Our target was TruD, the tRNA pseudouridine(13) synthase of Gammaproteobacteria, or possibly just one domain of it. The site consisted of an exposed β-strand edge, flanked by a helix and several loops.

The target sequence was: KAKPEHFKVVEELGYDFSGSGEQVMIRIRKTGENTSFVANELAKACGVKSKDVSWAGLKDRHAVTEHWLSVHMPQGKFPNLSLFLAQYPSIEVLAMQRHNKKLRPGDLRGNRFEVVLSEVTDVDDVLRRLAVVAQQGVPNY

We started from this 77-residue minibinder: DPNTFTVTLDVSEDKETDELRLGARADNPDVDVEFVIAGGLVFVLINGVVVLEADLEEVKKHQGEVFSEAIRRRLNQ

Predicted structure:
């Protein structure tokens, strides 16, 4: 039976943050959590509106995912997320940095997918299906 | 477990050329993983066997997030 830890997605934005600005970039790792839900709860924890939290891409809930959220917090300090993290043990904060631009959909270089696969029978079954298809004249690529 | 292994798939876009960049590997030296692009599709092969496929344009559009659904279906059977 598949478990979230058998499927991991790591987002790569492909650029460095400026180190200053009105956005707090928060790298999270979440297990089994919906991205929009986490973003809304993070907004509450930071004392901002949901529209002030952005992301570059939605990540599959049924996985372990590492990705960034941007939170518009023009005033000074990083948020204190101790209570938020205590409420959501499925979420970890891996990093926080300042940046001068919020995240927008598609604002990422790519994703790394790490998948735990098992069972010789899965491979053997696919091989059997391919042999049948090849005999039936599968289009060449 | 000798019958388990981890496959790593890197799907990214070269922002300067708009070219899709694909990387695949496994943590077991007897497991060969590769991407193949053919006929408007992107395939993932393990030891020469197709285990995943997706529409090429969908892979490009979302930096491979289309694979998230395909992978999840594989794991849940």
């Amino acid at each position: 039976k598949a478990k979230p830890e058998h499927f991991k997605v790591v987002e790569e934005l492909g650029y460095d943050f400026s180190g200053s600005g009105e956005q707090v970039m928060i790298r999270i790792r979440k297990t089994g959590e919906n991205t929009s839900f986490v973003a809304n709860e993070l907004a509450k924890a930071c004392g901002v509106k949901s529209k002030d939290v952005s992301w570059a891409g939605l990540k599959d809930r049924h996985a372990v995912t590492e990705h960034w959220l941007s939170v518009h917090m023009p005033q000074g300090k990083f948020p204190n997320l101790s209570l938020f993290l205590a409420q959501y043990p499925s979420i970890e904060v891996l990093a926080m940095q300042r940046h001068n631009k919020k995240l927008r959909p598609g604002d990422l270089r790519g994703n790394r997918f790490e998948v735990v696969l098992s069972e010789v029978t899965d491979v053997d079954d696919v091989l059997r299906r391919l042999a049948v298809v090849a005999q039936q004249g599968v289009p060449n690529y | 477990d000798p019958n388990t292994f981890t496959v790593t798939l890197d799907v990214s876009e070269d922002k300067e050329t708009d070219e899709l960049r694909l990387g695949a590997r496994a943590d077991n030296p007897d497991v060969d993983v590769e991407f193949v692009i053919a006929g408007g599709l992107v395939f993932v092969l393990i030891n020469g066997v197709v285990v995943l496929e997706a529409d090429l344009e969908e892979v490009k559009k979302h930096q491979g997030e289309v694979f998230s659904e395909a992978i999840r279906r594989r794991l849940n059977q």

Every structure and outcome here was computed, and none was tested at the bench.

At the start, the binder's first strand paired backbone to backbone with the target from R109 to E119. Binder F5 rested on target L117, while binder L9 and V11 met target F113. The binder's second helix lay across target F7, and binder D10 and R72 formed salt bridges with target R112 and D60. Each trial mutated the best design so far, the working design, and was compared with it.

Trial 1 made the mutation S68E in the second helix, and the modelled interface deteriorated. Serine had touched target F7 and D60. Glutamate also reached target V9 and F113 and hydrogen-bonded to the backbone of D60, but it put two negative charges close together, which probably outweighed those gains. Binder E65 also lost its hydrogen bond to target N111.

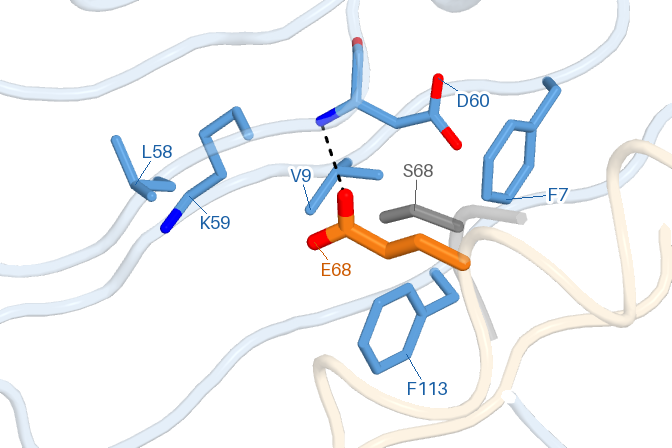
S68E is shown with the old side chain in gray, the new in orange, and target F7, V9, D60 and F113 in blue. These views use one predicted model apiece and draw its polar contacts as dashes; only those that persist from model to model count as bonds in the text.

With S68D, in trial 2, the modelled interaction got weaker. Aspartate stayed against target D60 but lost F7, and the same E65 hydrogen bond disappeared. Together, the two acids suggested that negative charge was unwelcome beside target D60, so serine stayed.

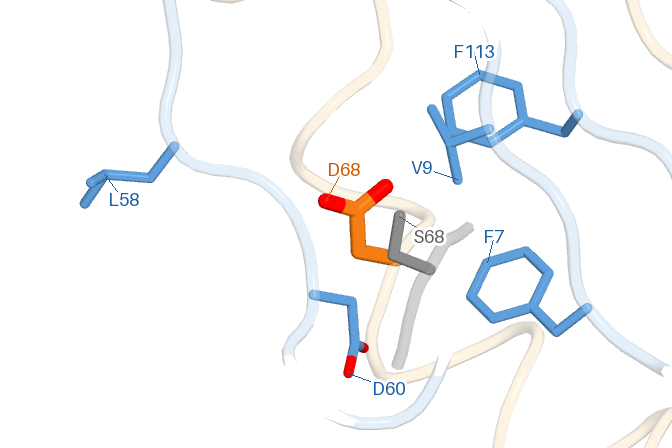
S68D is shown among target F7, V9, L58, D60 and F113.

Trial 3 brought T4S to the first strand, and the modelled interface improved. Serine, a methyl group smaller, touched target S118 just as threonine had. Elsewhere, binder N3 and L75 slipped away from target V120 and V115, so the contacts did not explain the gain. T4S entered the working design.

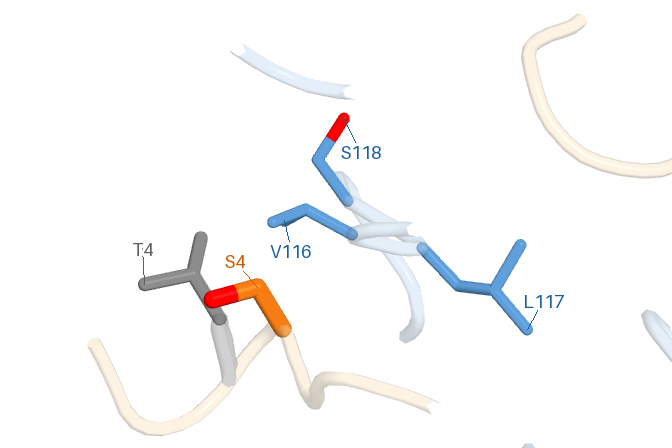
T4S is shown beside target V116, L117 and S118.

Trial 4 combined F5E with V51A, in the fifth strand, and gave a weaker modelled interaction. F5 had paired with the backbone of target L117 and nestled against L117 and V120, while binder V51 had met target L130. Neither replacement held a steady contact, and the binder sat differently. Lost hydrophobic surface was a likely cause, though the two effects could not be separated.

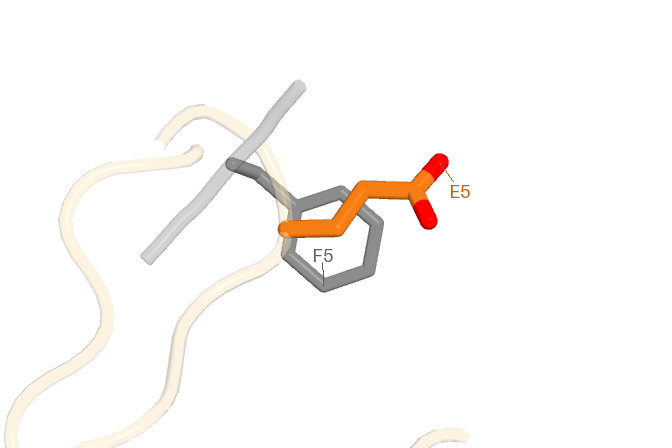
F5E is shown with the old binder laid onto the new pose.

In trial 5, the loop mutation K15R left the modelled interface about the same. Lysine had only grazed target G106, L108 and R109. Arginine kept the positive charge and hydrogen-bonded to the backbone of target G14, to no clear benefit, so K15 remained.

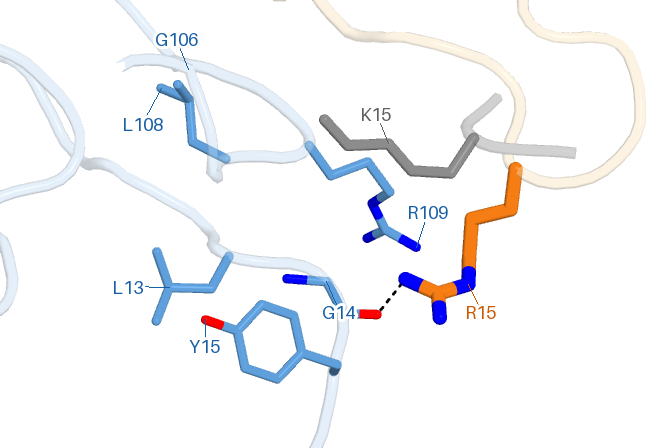
K15R is shown near target G14, G106, L108 and R109.

Trial 6 paired E13Y, in the first strand, with E53L, in the fifth, and the modelled interaction got stronger. Tyrosine preserved the backbone hydrogen bond to target R109. Leucine traded glutamate's contact with target V132 for a light touch on A134 and V138. Elsewhere, binder V31 and L75 settled against target V123 and V115. Removing a charge near that nonpolar surface may have helped, but neither mutation was tested alone. Both were carried forward.

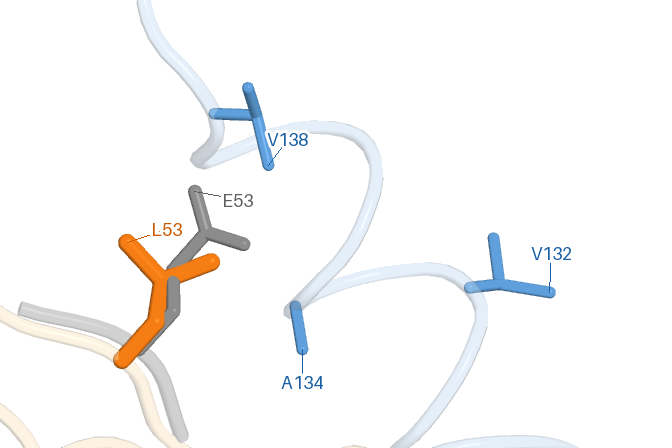
E53L is shown with target V132, A134 and V138.

After E34V and V50P, in trial 7, the modelled interface deteriorated. Position 34, in the third strand, had no lasting target contact either way, and position 50 still only brushed target L130 and A131. However, binder V31 and L75 lost target V123 and L130. Proline lacks a backbone amide hydrogen and may have disturbed the fifth strand, although E34V could also have contributed.

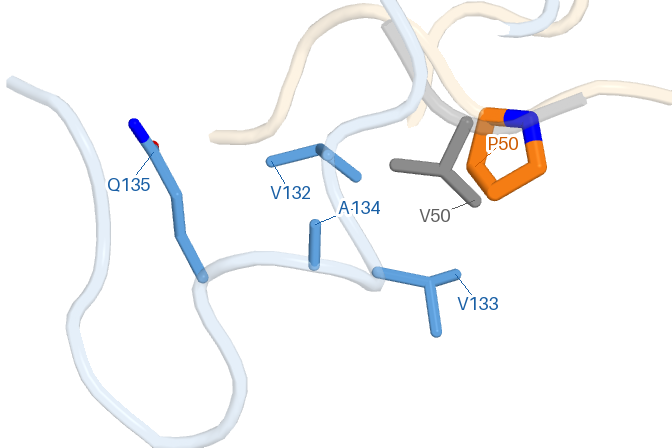
V50P is shown near target V132, V133, A134 and Q135.

Trial 8 introduced F5W and E65L, and the modelled interaction became much weaker. Tryptophan retained phenylalanine's contacts with target L117 and V120. Leucine, in the second helix, pressed against target N111 and F113, which glutamate had merely skimmed, while binder V49 lost target L127. Extra bulk may have shifted the fit, but the contacts hardly explained so large a drop.

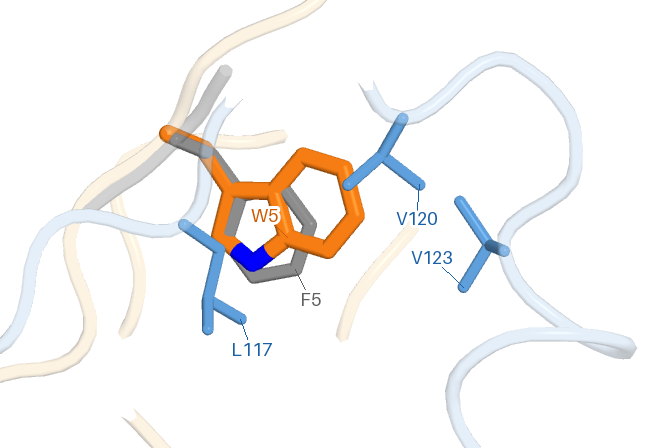
F5W is shown against target L117, V120 and V123.

Trial 9 tried N3V with S4H, and the modelled interface deteriorated sharply. N3, in the opening loop, had made backbone hydrogen bonds with target E119 and V120, and binder S4 had touched target S118. The variant could not be placed reliably, so there were no new contacts to interpret.

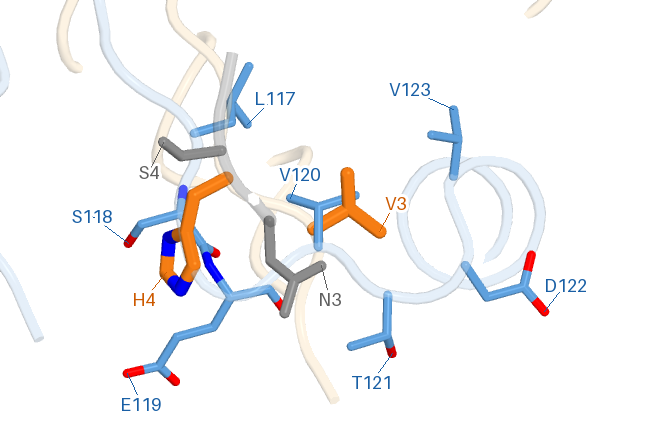
N3V and S4H are laid onto the earlier design's pose, beside target S118, E119 and V120.

F5I and I46V, in trial 10, weakened the modelled interaction. I5 kept the backbone bond to target L117 and the contact with V120, but no longer nestled against L117. In the fourth strand, V46 still met target L127, although neighbouring binder N47 let go of it. The smaller side chains perhaps filled the space less well, despite new contacts along the target helix.

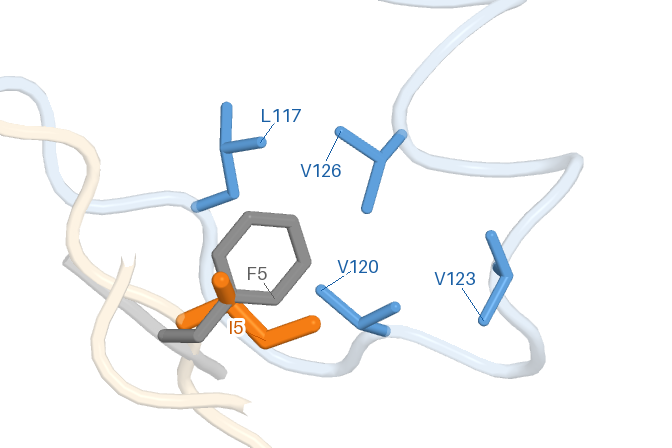
F5I is shown with target L117, V120, V123 and V126.

Trial 11 placed T8Q midway along the first strand, and the modelled interface deteriorated. Both residues lay against target R112 and E114, so the local contacts offered little explanation. Threonine's β-branched side chain favors an extended backbone, and glutamine may have supported the paired strand less well.

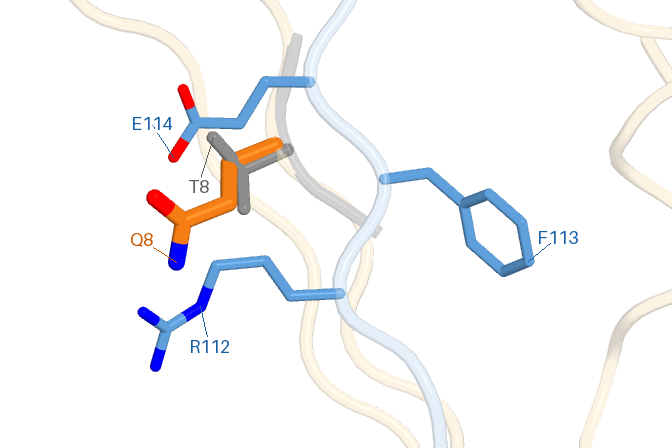
T8Q is shown alongside target R112, F113 and E114.

With V51Y, in trial 12, the modelled interaction got far weaker. Valine had rested on target L130, whereas tyrosine found no stable partner. Hydrogen bonds from binder N3 to target V120 and from binder K15 to target G106 also vanished. The ring was plausibly too large for that spot, unsettling both ends of the paired strand.

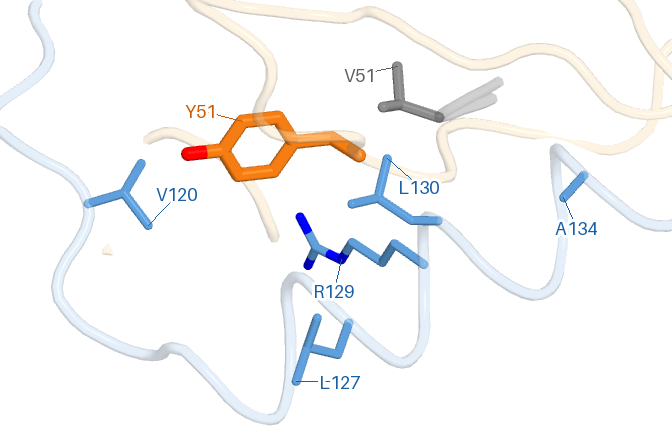
V51Y is shown near target V120, L127, R129, L130 and A134.

Trial 13 tested T8D, and the modelled interface deteriorated severely. Where threonine had lain against target R112 and E114, no trustworthy arrangement of the complex emerged. As with glutamine, a lower preference for strands could have been responsible, perhaps compounded here by repulsion from target E114.

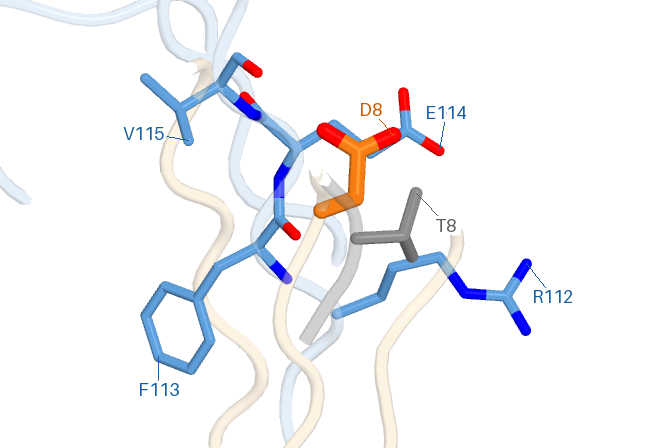
T8D is laid onto the earlier design's pose, beside target R112, F113, E114 and V115.

Trial 14 joined S4L to V49I, and the modelled interaction weakened. Leucine reached target V116 as well as S118, but binder N3 lost its backbone bond to target V120. In the fifth strand, isoleucine kept target L127 and gave up A131. Either larger side chain might have nudged its neighbours out of place.

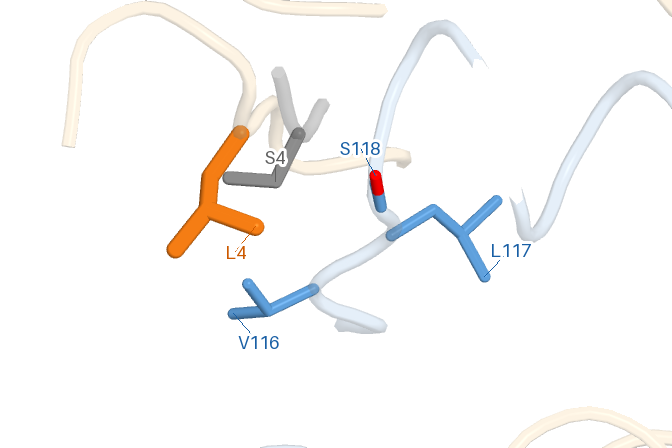
S4L is shown beside target V116, L117 and S118.

In trial 15, E69D and I71V changed the second helix, and the modelled interface deteriorated. E69 had scarcely touched target D60, whereas aspartate brought its negative charge close. V71 held on to target F7 and V115 but lost isoleucine's contact with F113. Repulsion, poorer packing or both could have been the cause.

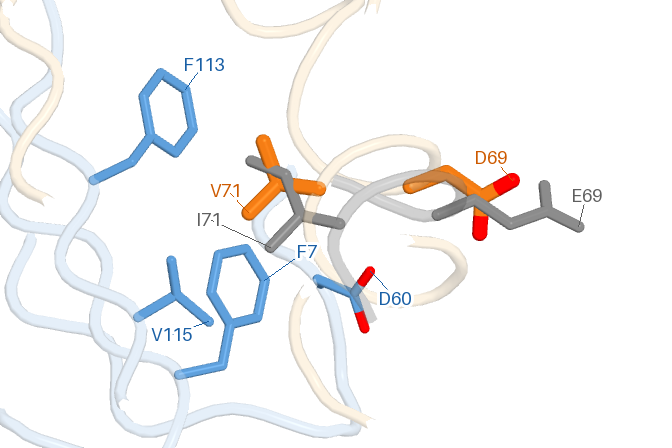
I71V and E69D are shown with target F7, D60, F113 and V115.

Trial 16 made L9M in the first strand, leaving the modelled interaction much weaker. Methionine kept leucine's backbone bond and packing with target F113. Yet binder I71 lost that same ring, and binder V31 and L75 lost target V123 and L130. Leucine's branched shape may have supported the surrounding side chains better than flexible methionine.

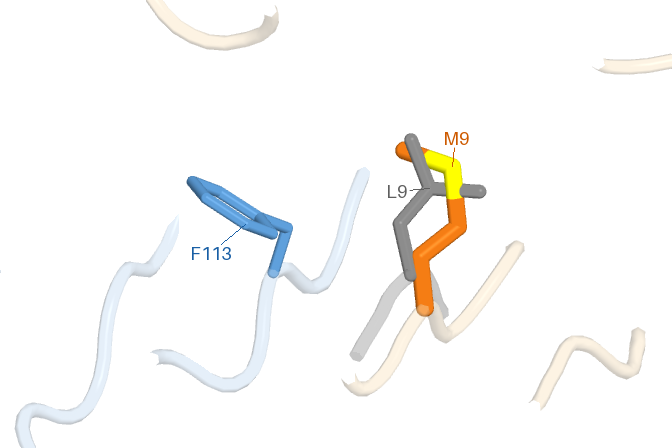
L9M is shown against target F113.

The best design was therefore the one from trial 6, carrying T4S, E13Y and E53L. Its interface was confidently predicted, and its modelled interaction was far stronger than at the start.

Its sequence was: DPNSFTVTLDVSYDKETDELRLGARADNPDVDVEFVIAGGLVFVLINGVVVLLADLEEVKKHQGEVFSEAIRRRLNQ

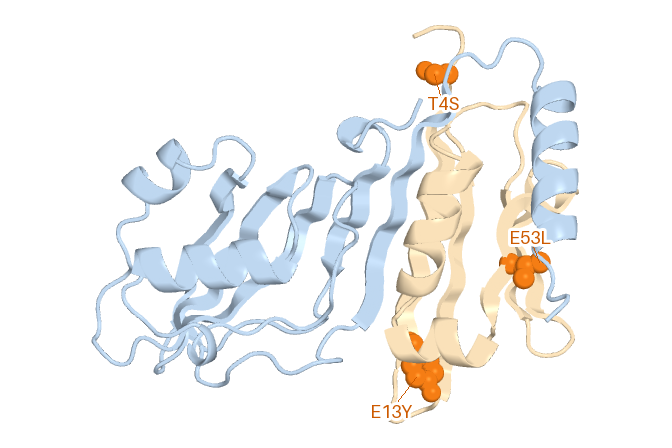
The final complex is shown with the target pale blue, the binder pale orange and the changed side chains as orange spheres.

So what did this target want from a binder? The predictions favored backbone pairing from binder positions 3 to 13 along target R109 to V120, backed by closely fitted hydrophobic side chains. These were phenylalanine at 5 against target L117 and V120, leucine at 9 and valine at 11 against target F113, valines at 49 and 51 on the target helix, and isoleucine at 71 among target F7, F113 and V115. Of these, only L9 and V51 were probed by single mutations.

Around that core, the predictions favored a small serine at 4, a strand-forming threonine at 8, an uncharged serine at 68, and tyrosine at 13 together with leucine at 53. Binder D10 and R72 kept their salt bridges but were never varied. The predictions disfavored added acids near target D60, a bulky ring at binder position 51 and methionine at 9, and extra contacts alone were no guarantee of a better modelled interface.